Q: The target is the SLH domain-containing protein from Paenibacillus foliorum.

Target sequence: MVGSGTYVVLEYSKSYADVPPGNWAYEALQVLAAKHVAEGVTSDTFTPNEPVTRAEFTALLFRAFEFAPSKEAVGFLDVASDAWYKEPVGAASSIGLIQGVEQGRFAPNEPVTREQMAVLLVRAWERKVALIEPGKGNPFKDSVNIANWAADAVSKARSAGLISGKDGDRFDPKSVATRAESVQAIFNALFK

Starting minibinder: MARLRKGRVYLVVELTDDGELREVSILLVTDKGVIEYDPKGSVRVFDFDDPNARVEIERRFRRR

The predicted pose of the binder on its target:
Amino acid sequence: MVGSGTYVVLEYSKSYADVPPGNWAYEALQVLAAKHVAEGVTSDTFTPNEPVTRAEFTALLFRAFEFAPSKEAVGFLDVASDAWYKEPVGAASSIGLIQGVEQGRFAPNEPVTREQMAVLLVRAWERKVALIEPGKGNPFKDSVNIANWAADAVSKARSAGLISGKDGDRFDPKSVATRAESVQAIFNALFK
Amino acid sequence: MARLRKGRVYLVVELTDDGELREVSILLVTDKGVIEYDPKGSVRVFDFDDPNARVEIERRFRRR
């Protein structure tokens, strides 16, 4: 709560031409940009419909949930010592958020599918906030397409209001998550 | 007095005794009111149709 004191209200002046007011992701993007969680590609462009990568999403989670930096070396073969995402990946690995993919790799440039996004977001939430009770509501109509390893997280993401379904009560688990979807999901987690 | 414009985002900042600026909350101005997002994840809605909310907007968000 704001107490009695000297307060100034400043207009946040950054805007992204490709996510104007009225766009469904505008609120989430502007608030998360003001929190220094979300970043555009340029000063004027966010690219809302581009796939979010594993490195980008990990960095979003690191900033949103304020993971402590890890000083331990990151053990992934494809994470260079000078990679911009080294610190987020190291922090996420140290708390068990990410375990990599086969052969000791993180796969930083691979897009994140919607079911992978659900798993990572729910893990981050449960590490930093609280365990989520799985909902007993109806499954998505395409729940047969959700991988067994993601099913619990998708159920939790739905019941907690973190990730919305798509047209016709579908989750669409194998589609790549867009940058806008990732920002909205994190916004929902921070401000539900 | 600066007015909060619809569709814009504002930062509420405290001026500390040291002369530093500390971010306190983020405001989103909508058609129906002001939404305040604090750093700990709380959300407060100040509906323009609620006279008490209008008083709070004036009290909290017009001090400079």

A: All structures and changes in binding here are computed predictions, unconfirmed by measurement.

Q: Could changing the binder's Tyr37 to Met and Pro39 to Asp cost it some grip?

A: No, the predicted grip stays about the same, so the starting design remains the baseline. Tyr37, on the third strand, rests against target Val31, Phe187 and Phe191. Methionine keeps Phe191 and trades the others for Lys35 and Leu190, plausibly one greasy fit for another. Loop residue Pro39 only grazes target Lys35, and aspartate finds no lasting partner.

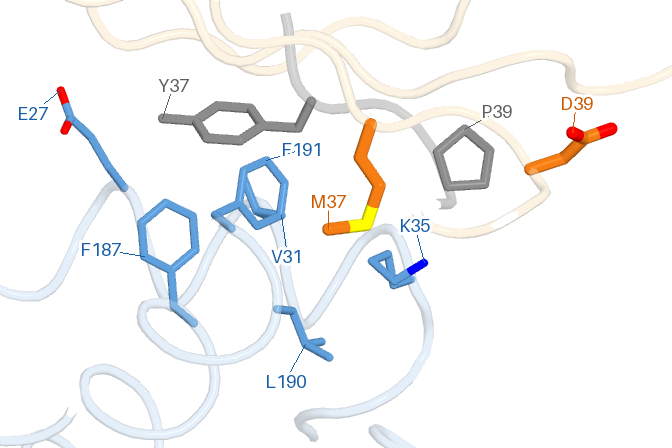
Tyr37 to Met and Pro39 to Asp near target Val31, Lys35 and Phe191, with old side chains gray, new ones orange and target residues blue. Only one of the repeated predictions is pictured each time, with dashes for its possible hydrogen bonds; the description keeps to bonds found in a majority of the models.

Q: Is combining Arg8 to Tyr, Glu23 to Ser, Leu28 to Met and Tyr37 to Phe favourable or unfavourable?

A: Strongly unfavourable in the prediction, with no reliable bound structure. Tyrosine cannot reproduce Arg8's salt bridge to target Glu11, which may matter. But Leu28's contact with target Glu27 and Tyr37's hydrophobic site are altered too, so no single cause emerges.

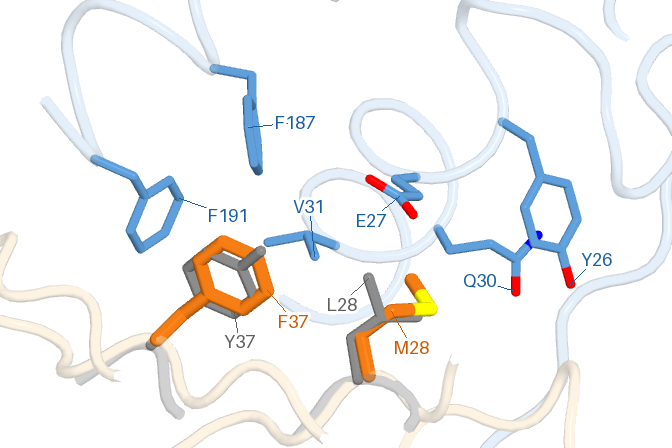
Tyr37 to Phe and Leu28 to Met near target Glu27, Val31 and Phe187.

Q: Would swapping the baseline for Leu4 to Val, Val9 to Gly, Leu11 to Pro and Leu15 to Ala improve our hit?

A: No, a large predicted setback, leaving the placement uncertain. Binder positions 9, 11 and 15, on the first strand, form backbone hydrogen bonds with target Tyr12, Leu10 and Thr6. Proline lacks an amide hydrogen and glycine adds flexibility, so the strand pairing probably suffers.

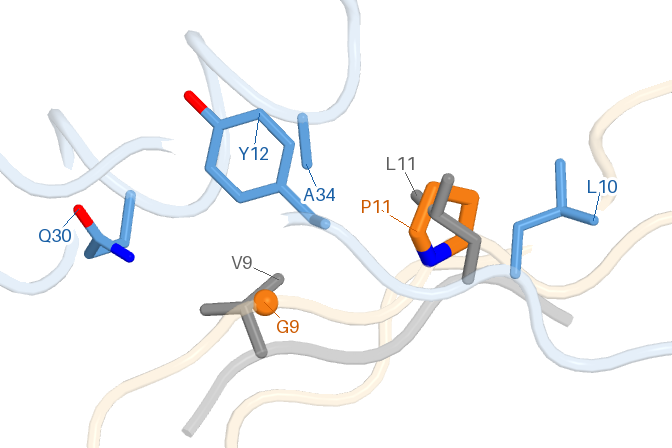
Leu11 to Pro and Val9 to Gly near target Leu10, Tyr12 and Gln30.

Q: Do Glu36 to Lys and Pro39 to Glu improve or worsen binding?

A: They are predicted to worsen it, and the binding mode becomes unclear. Glu36, on the third strand, has no lasting target contact and Pro39 hardly any, so the contacts don't explain this.

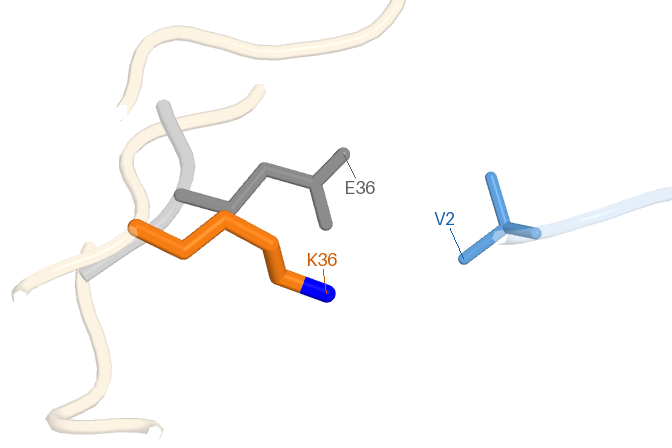
Glu36 to Lys near target Val2.

Q: Could Val9 to Ala, Glu36 to Met, Ser42 to Met and Arg44 to Gln loosen the grip?

A: Yes, the modelled grip loosens, without a dependable pose. The binder's Val9 sits against target Tyr12 and Gln30, while the other residues make little or no contact. Alanine offers less surface, but it cannot be singled out in this group.

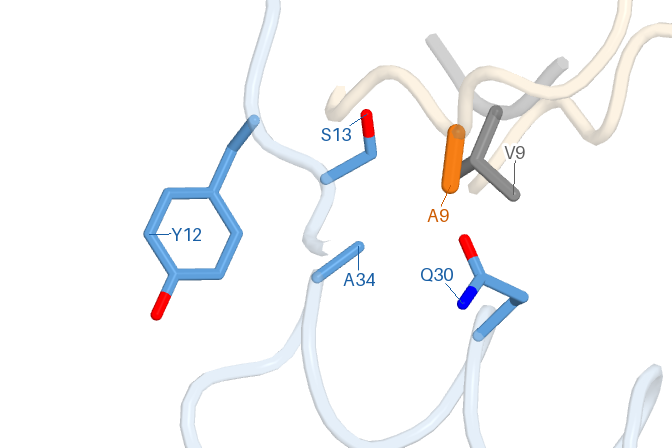
Val9 to Ala near target Tyr12 and Gln30.

Q: Are Arg5 to Glu and Phe61 to Gly favourable or unfavourable?

A: Unfavourable, by prediction, and the docking is uncertain. Loop residue Arg5 forms a salt bridge with target Glu11, which glutamate might repel. Glycine could also destabilize the binder's helix, where Phe61 brushes target Val9.

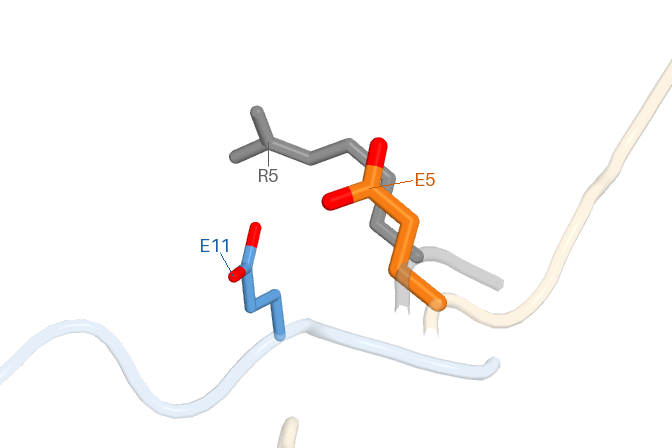
Arg5 to Glu beside target Glu11.

Q: Would Arg5 to Gln with Phe61 to Leu improve on the baseline?

A: No, a predicted setback, again lacking a trustworthy pose. Glutamine avoids repulsion and leucine suits helices, so losing the charge pair with target Glu11, the aromatic ring, or both may be enough.

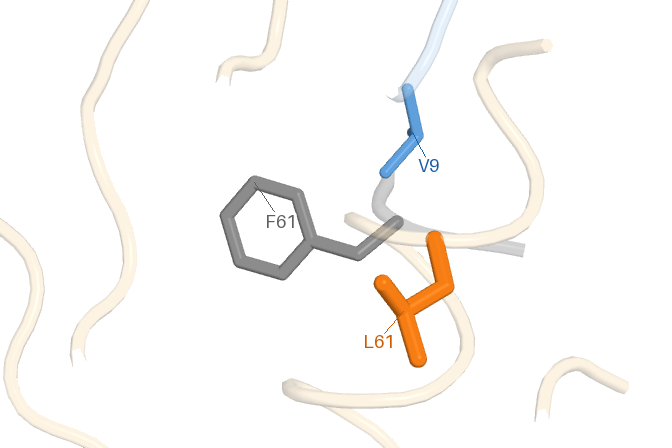
Phe61 to Leu beside target Val9.

Q: Do Leu11 to Ile and Arg63 to Val improve or worsen binding?

A: Neither; the prediction looks neutral, and the baseline stays. Isoleucine, a good strand former, keeps the backbone bond to target Leu10 and adds packing against Tyr12 and Ala34, without evident benefit. Position 63, in the binder's tail, stays out of steady contact.

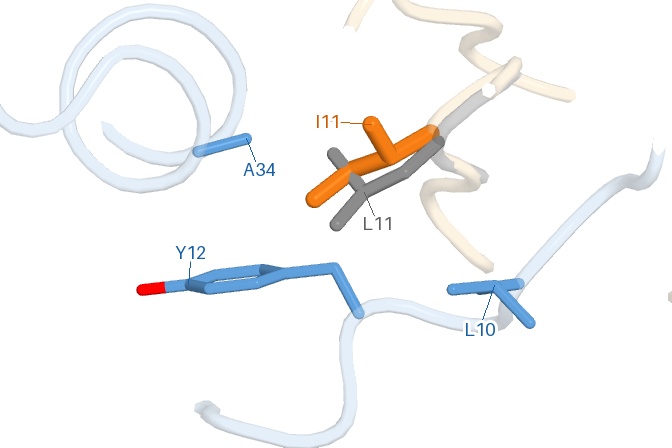
Leu11 to Ile near target Leu10, Tyr12 and Ala34.

Q: Could Arg5 to His, Val9 to Leu, Val13 to Trp and Gly41 to Phe cost some grip?

A: Yes, the computed grip weakens and no clear pose emerges. Histidine is a poor partner for target Glu11 compared with arginine. The other substitutions add bulk, perhaps crowding the paired strand, where Val13 bonds to target Val8, or the loop near target Phe191.

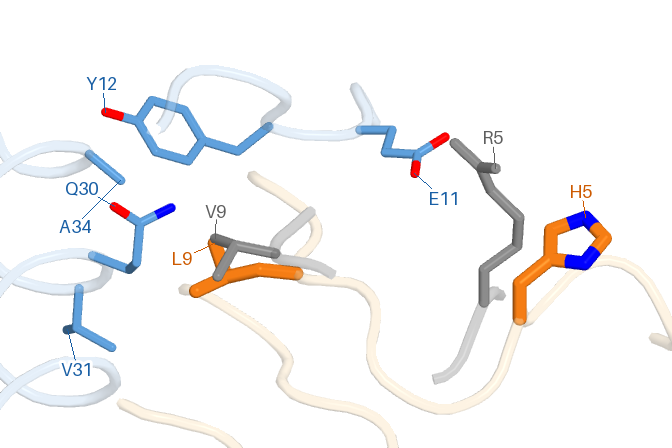
Val9 to Leu and Arg5 to His near target Glu11, Tyr12 and Gln30.

Q: Is Ile35 to Pro with Tyr37 to Met favourable or unfavourable?

A: Predicted unfavourable, with an unreliable pose. Methionine at 37 is tolerated in the first step, so suspicion falls on proline. Ile35 has no steady target contact, but proline could distort the strand that presents residue 37.

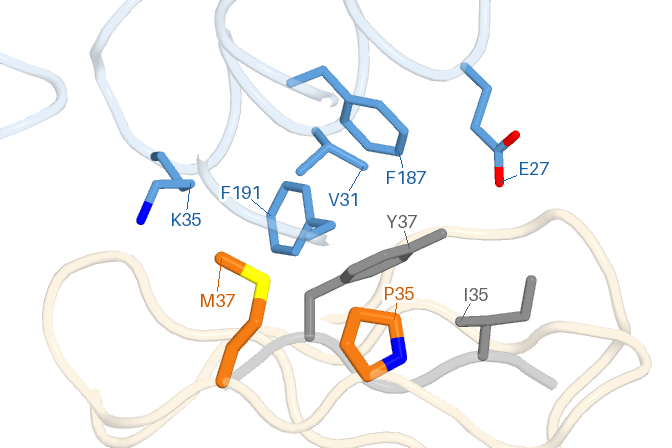
Tyr37 to Met and Ile35 to Pro, with target Val31, Phe187 and Phe191.

Q: Would replacing the baseline with Leu15 to Trp and Glu36 to Asp improve our hit?

A: No, a modelled setback, and the placement is doubtful. Leu15 binds target Thr6 through its backbone. Tryptophan might fit awkwardly there, or aspartate might weaken the third strand, but the contacts don't settle it.

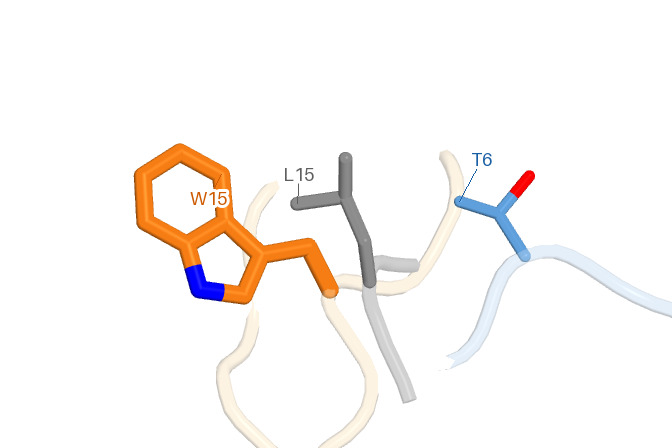
Leu15 to Trp beside target Thr6, overlaid on the baseline's pose.

Q: Do Tyr10 to Phe and Leu15 to Glu improve or worsen binding?

A: Neither, according to the prediction, so they are not kept. Phenylalanine preserves Tyr10's packing on target Val9, Leu10 and Glu11, suggesting the hydroxyl is dispensable. Position 15 loses its backbone bond to target Thr6 and Arg5 loses its salt bridge, while Phe61 settles against target Val9. Neither lost bond appears indispensable.

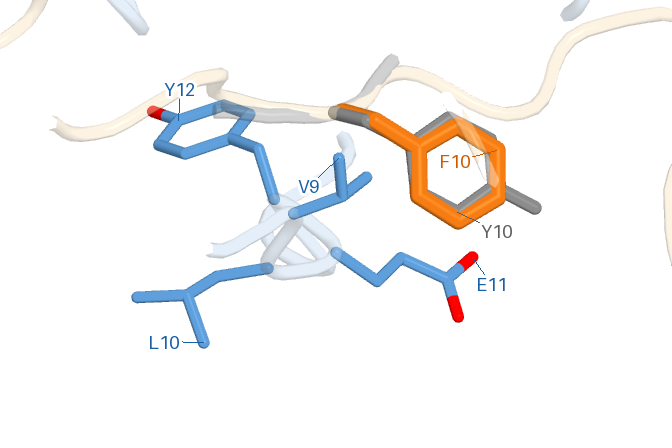
Tyr10 to Phe near target Val9, Leu10 and Glu11.

Q: Could Ile26 to Phe with Tyr37 to Met loosen the grip?

A: Yes, the predicted grip loosens greatly, leaving no credible pose. Ile26, on the second strand, nestles against Val31, Ala34 and Lys35 of a target helix. Since Met37 can be tolerated, the likelier problem is a ring too bulky for that spot.

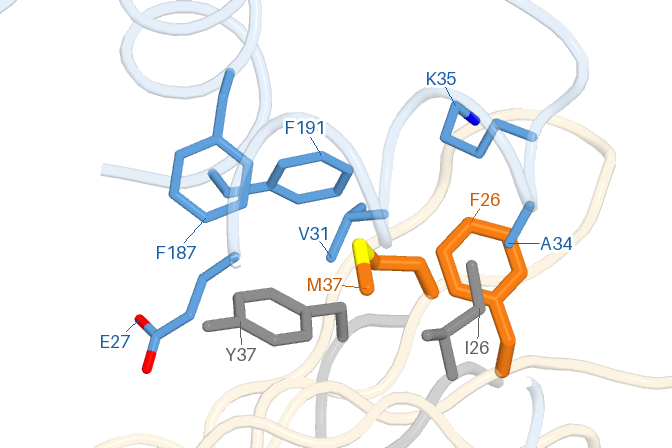
Tyr37 to Met and Ile26 to Phe near target Val31, Ala34 and Lys35.

Q: Are Leu11 to Ile, Glu23 to Val, Glu36 to Asn and Arg63 to Leu favourable or unfavourable?

A: Unfavourable in the model, with the pose unresolved. Ile11 and a hydrophobic residue at 63 look harmless in an earlier step, which points toward the glutamates. Glu23 only skims target Ala34 and His36, so the contacts explain little.

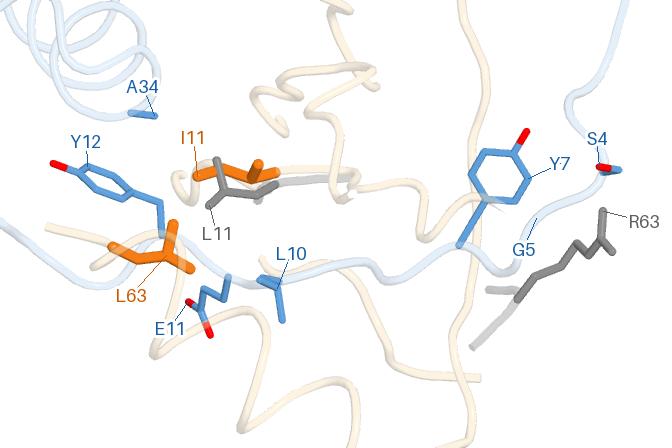
Leu11 to Ile and Arg63 to Leu, with target Tyr7, Leu10, Tyr12 and Ala34.

Q: Would Arg5 to Lys, Leu11 to Phe, Leu15 to Asn and Arg60 to Phe improve on the baseline?

A: No, a predicted setback with no convincing placement. Lysine retains the charge that suits target Glu11. Phenylalanine at 11 might crowd the strand paired with target Leu10, though the other substitutions could equally contribute.

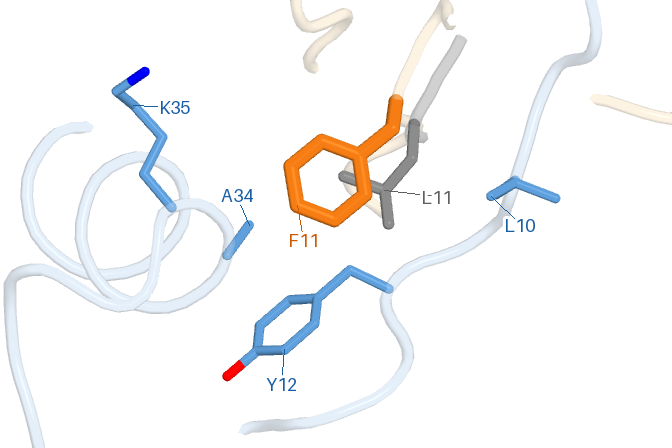
Leu11 to Phe near target Leu10, Tyr12 and Ala34.

Q: Do Val13 to Leu and Leu28 to Phe improve or worsen binding?

A: They improve predicted binding, and this variant becomes the baseline. Leu13 keeps the backbone bond to target Val8 and reaches Leu10. Phe28 covers target Tyr26 as well as Glu27. Both plausibly bury more nonpolar surface, though their shares can't be separated. Elsewhere, Glu23 gains a salt bridge to target Lys35 and Phe61 meets target Val9, while Tyr10 and Ile26 lose some packing.

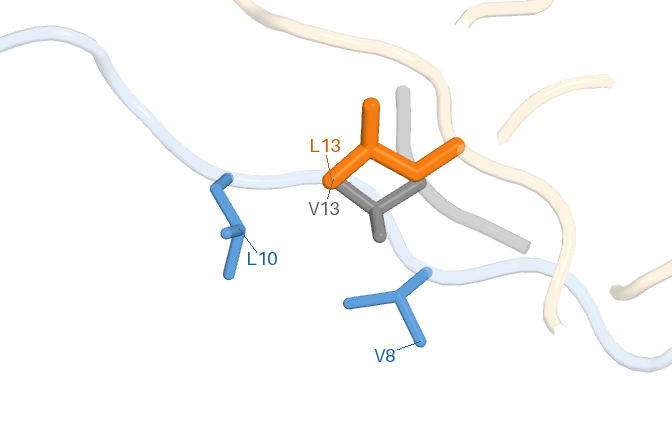
Val13 to Leu near target Val8 and Leu10.

Q: Could Val9 to Ala, Leu11 to Ile, Thr16 to Asp and Pro39 to Asn cost some grip?

A: No, the predicted grip tightens greatly, and all are carried into the baseline. Ala9 keeps its backbone bond to target Tyr12 and its contact with Gln30, but sheds packing on Tyr12 and Val31. Ile11, like leucine, bonds to target Leu10 and touches Ala34. Asp16 and Asn39 make no steady contact.

The binder's Val12, Leu21 and Ile26 gain packing on target Tyr7, Val8 and Ala34, respectively, so the sheet may seat more closely. Ala9 and Ile11 each appear in earlier variants that bring no gain, so context seems important.

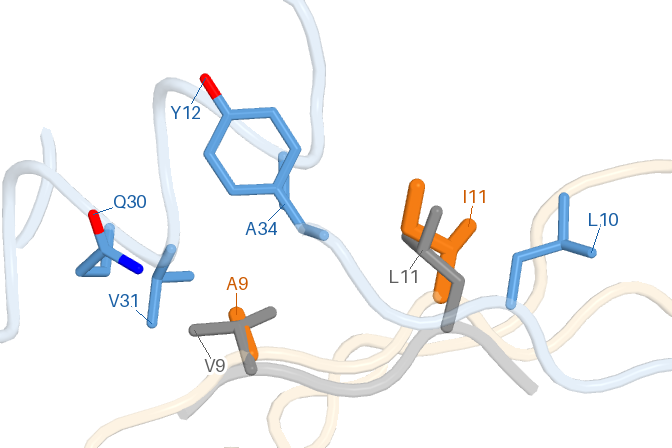
Val9 to Ala and Leu11 to Ile near target Tyr12, Gln30 and Ala34.

Q: Are Asp38 to Arg and Phe46 to Tyr favourable or unfavourable?

A: Favourable in the prediction, and both are kept. Position 38, on the third strand, only brushes target Phe191 before and after, and position 46, on the fourth, has no steady contact. New hydrogen bonds link Asn39 to target Lys35 and Arg60 to target Tyr7, so the effect is presumably indirect.

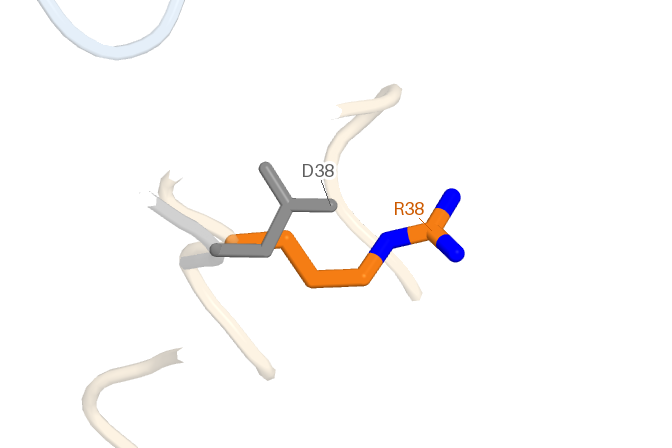
Asp38 to Arg, with no target residue close enough to show.

Q: Which design is best overall?

A: This last one, predicted to bind far better than the start, with a confidently modelled interface.

Final sequence: MARLRKGRAYIVLELDDDGELREVSILFVTDKGVIEYRNKGSVRVYDFDDPNARVEIERRFRRR

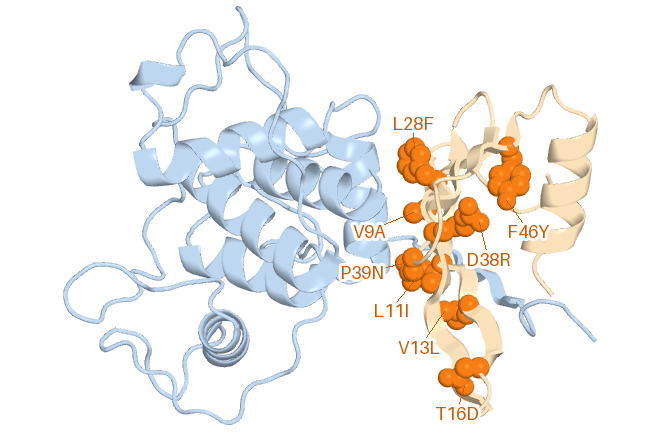
The final complex, with the target pale blue, the binder pale orange and side chains that differ from the start as orange spheres.

Q: What does this target want from a binder?

A: The predictions favour a strand whose positions 9, 11, 13 and 15 pair with the backbone of target Tyr12, Leu10, Val8 and Thr6. The best design has small alanine at 9, an aromatic ring at 10, and medium aliphatic side chains at 11 and 13.

Against the target's helices, they favour isoleucine at 26 on Val31, Ala34 and Lys35, phenylalanine at 28 over Tyr26 and Glu27, and a large, mostly nonpolar residue at 37 near Phe187 and Phe191. Around this core, binder Arg5 and Arg8 complement target Glu11, while binder Glu23 and Asn39 meet target Lys35.

They argue against proline or glycine substitutions within strands, bulky rings at 11, 13 or 26, and replacing Arg5 or Glu36. Since substitutions always come in groups, each of these preferences remains an inference.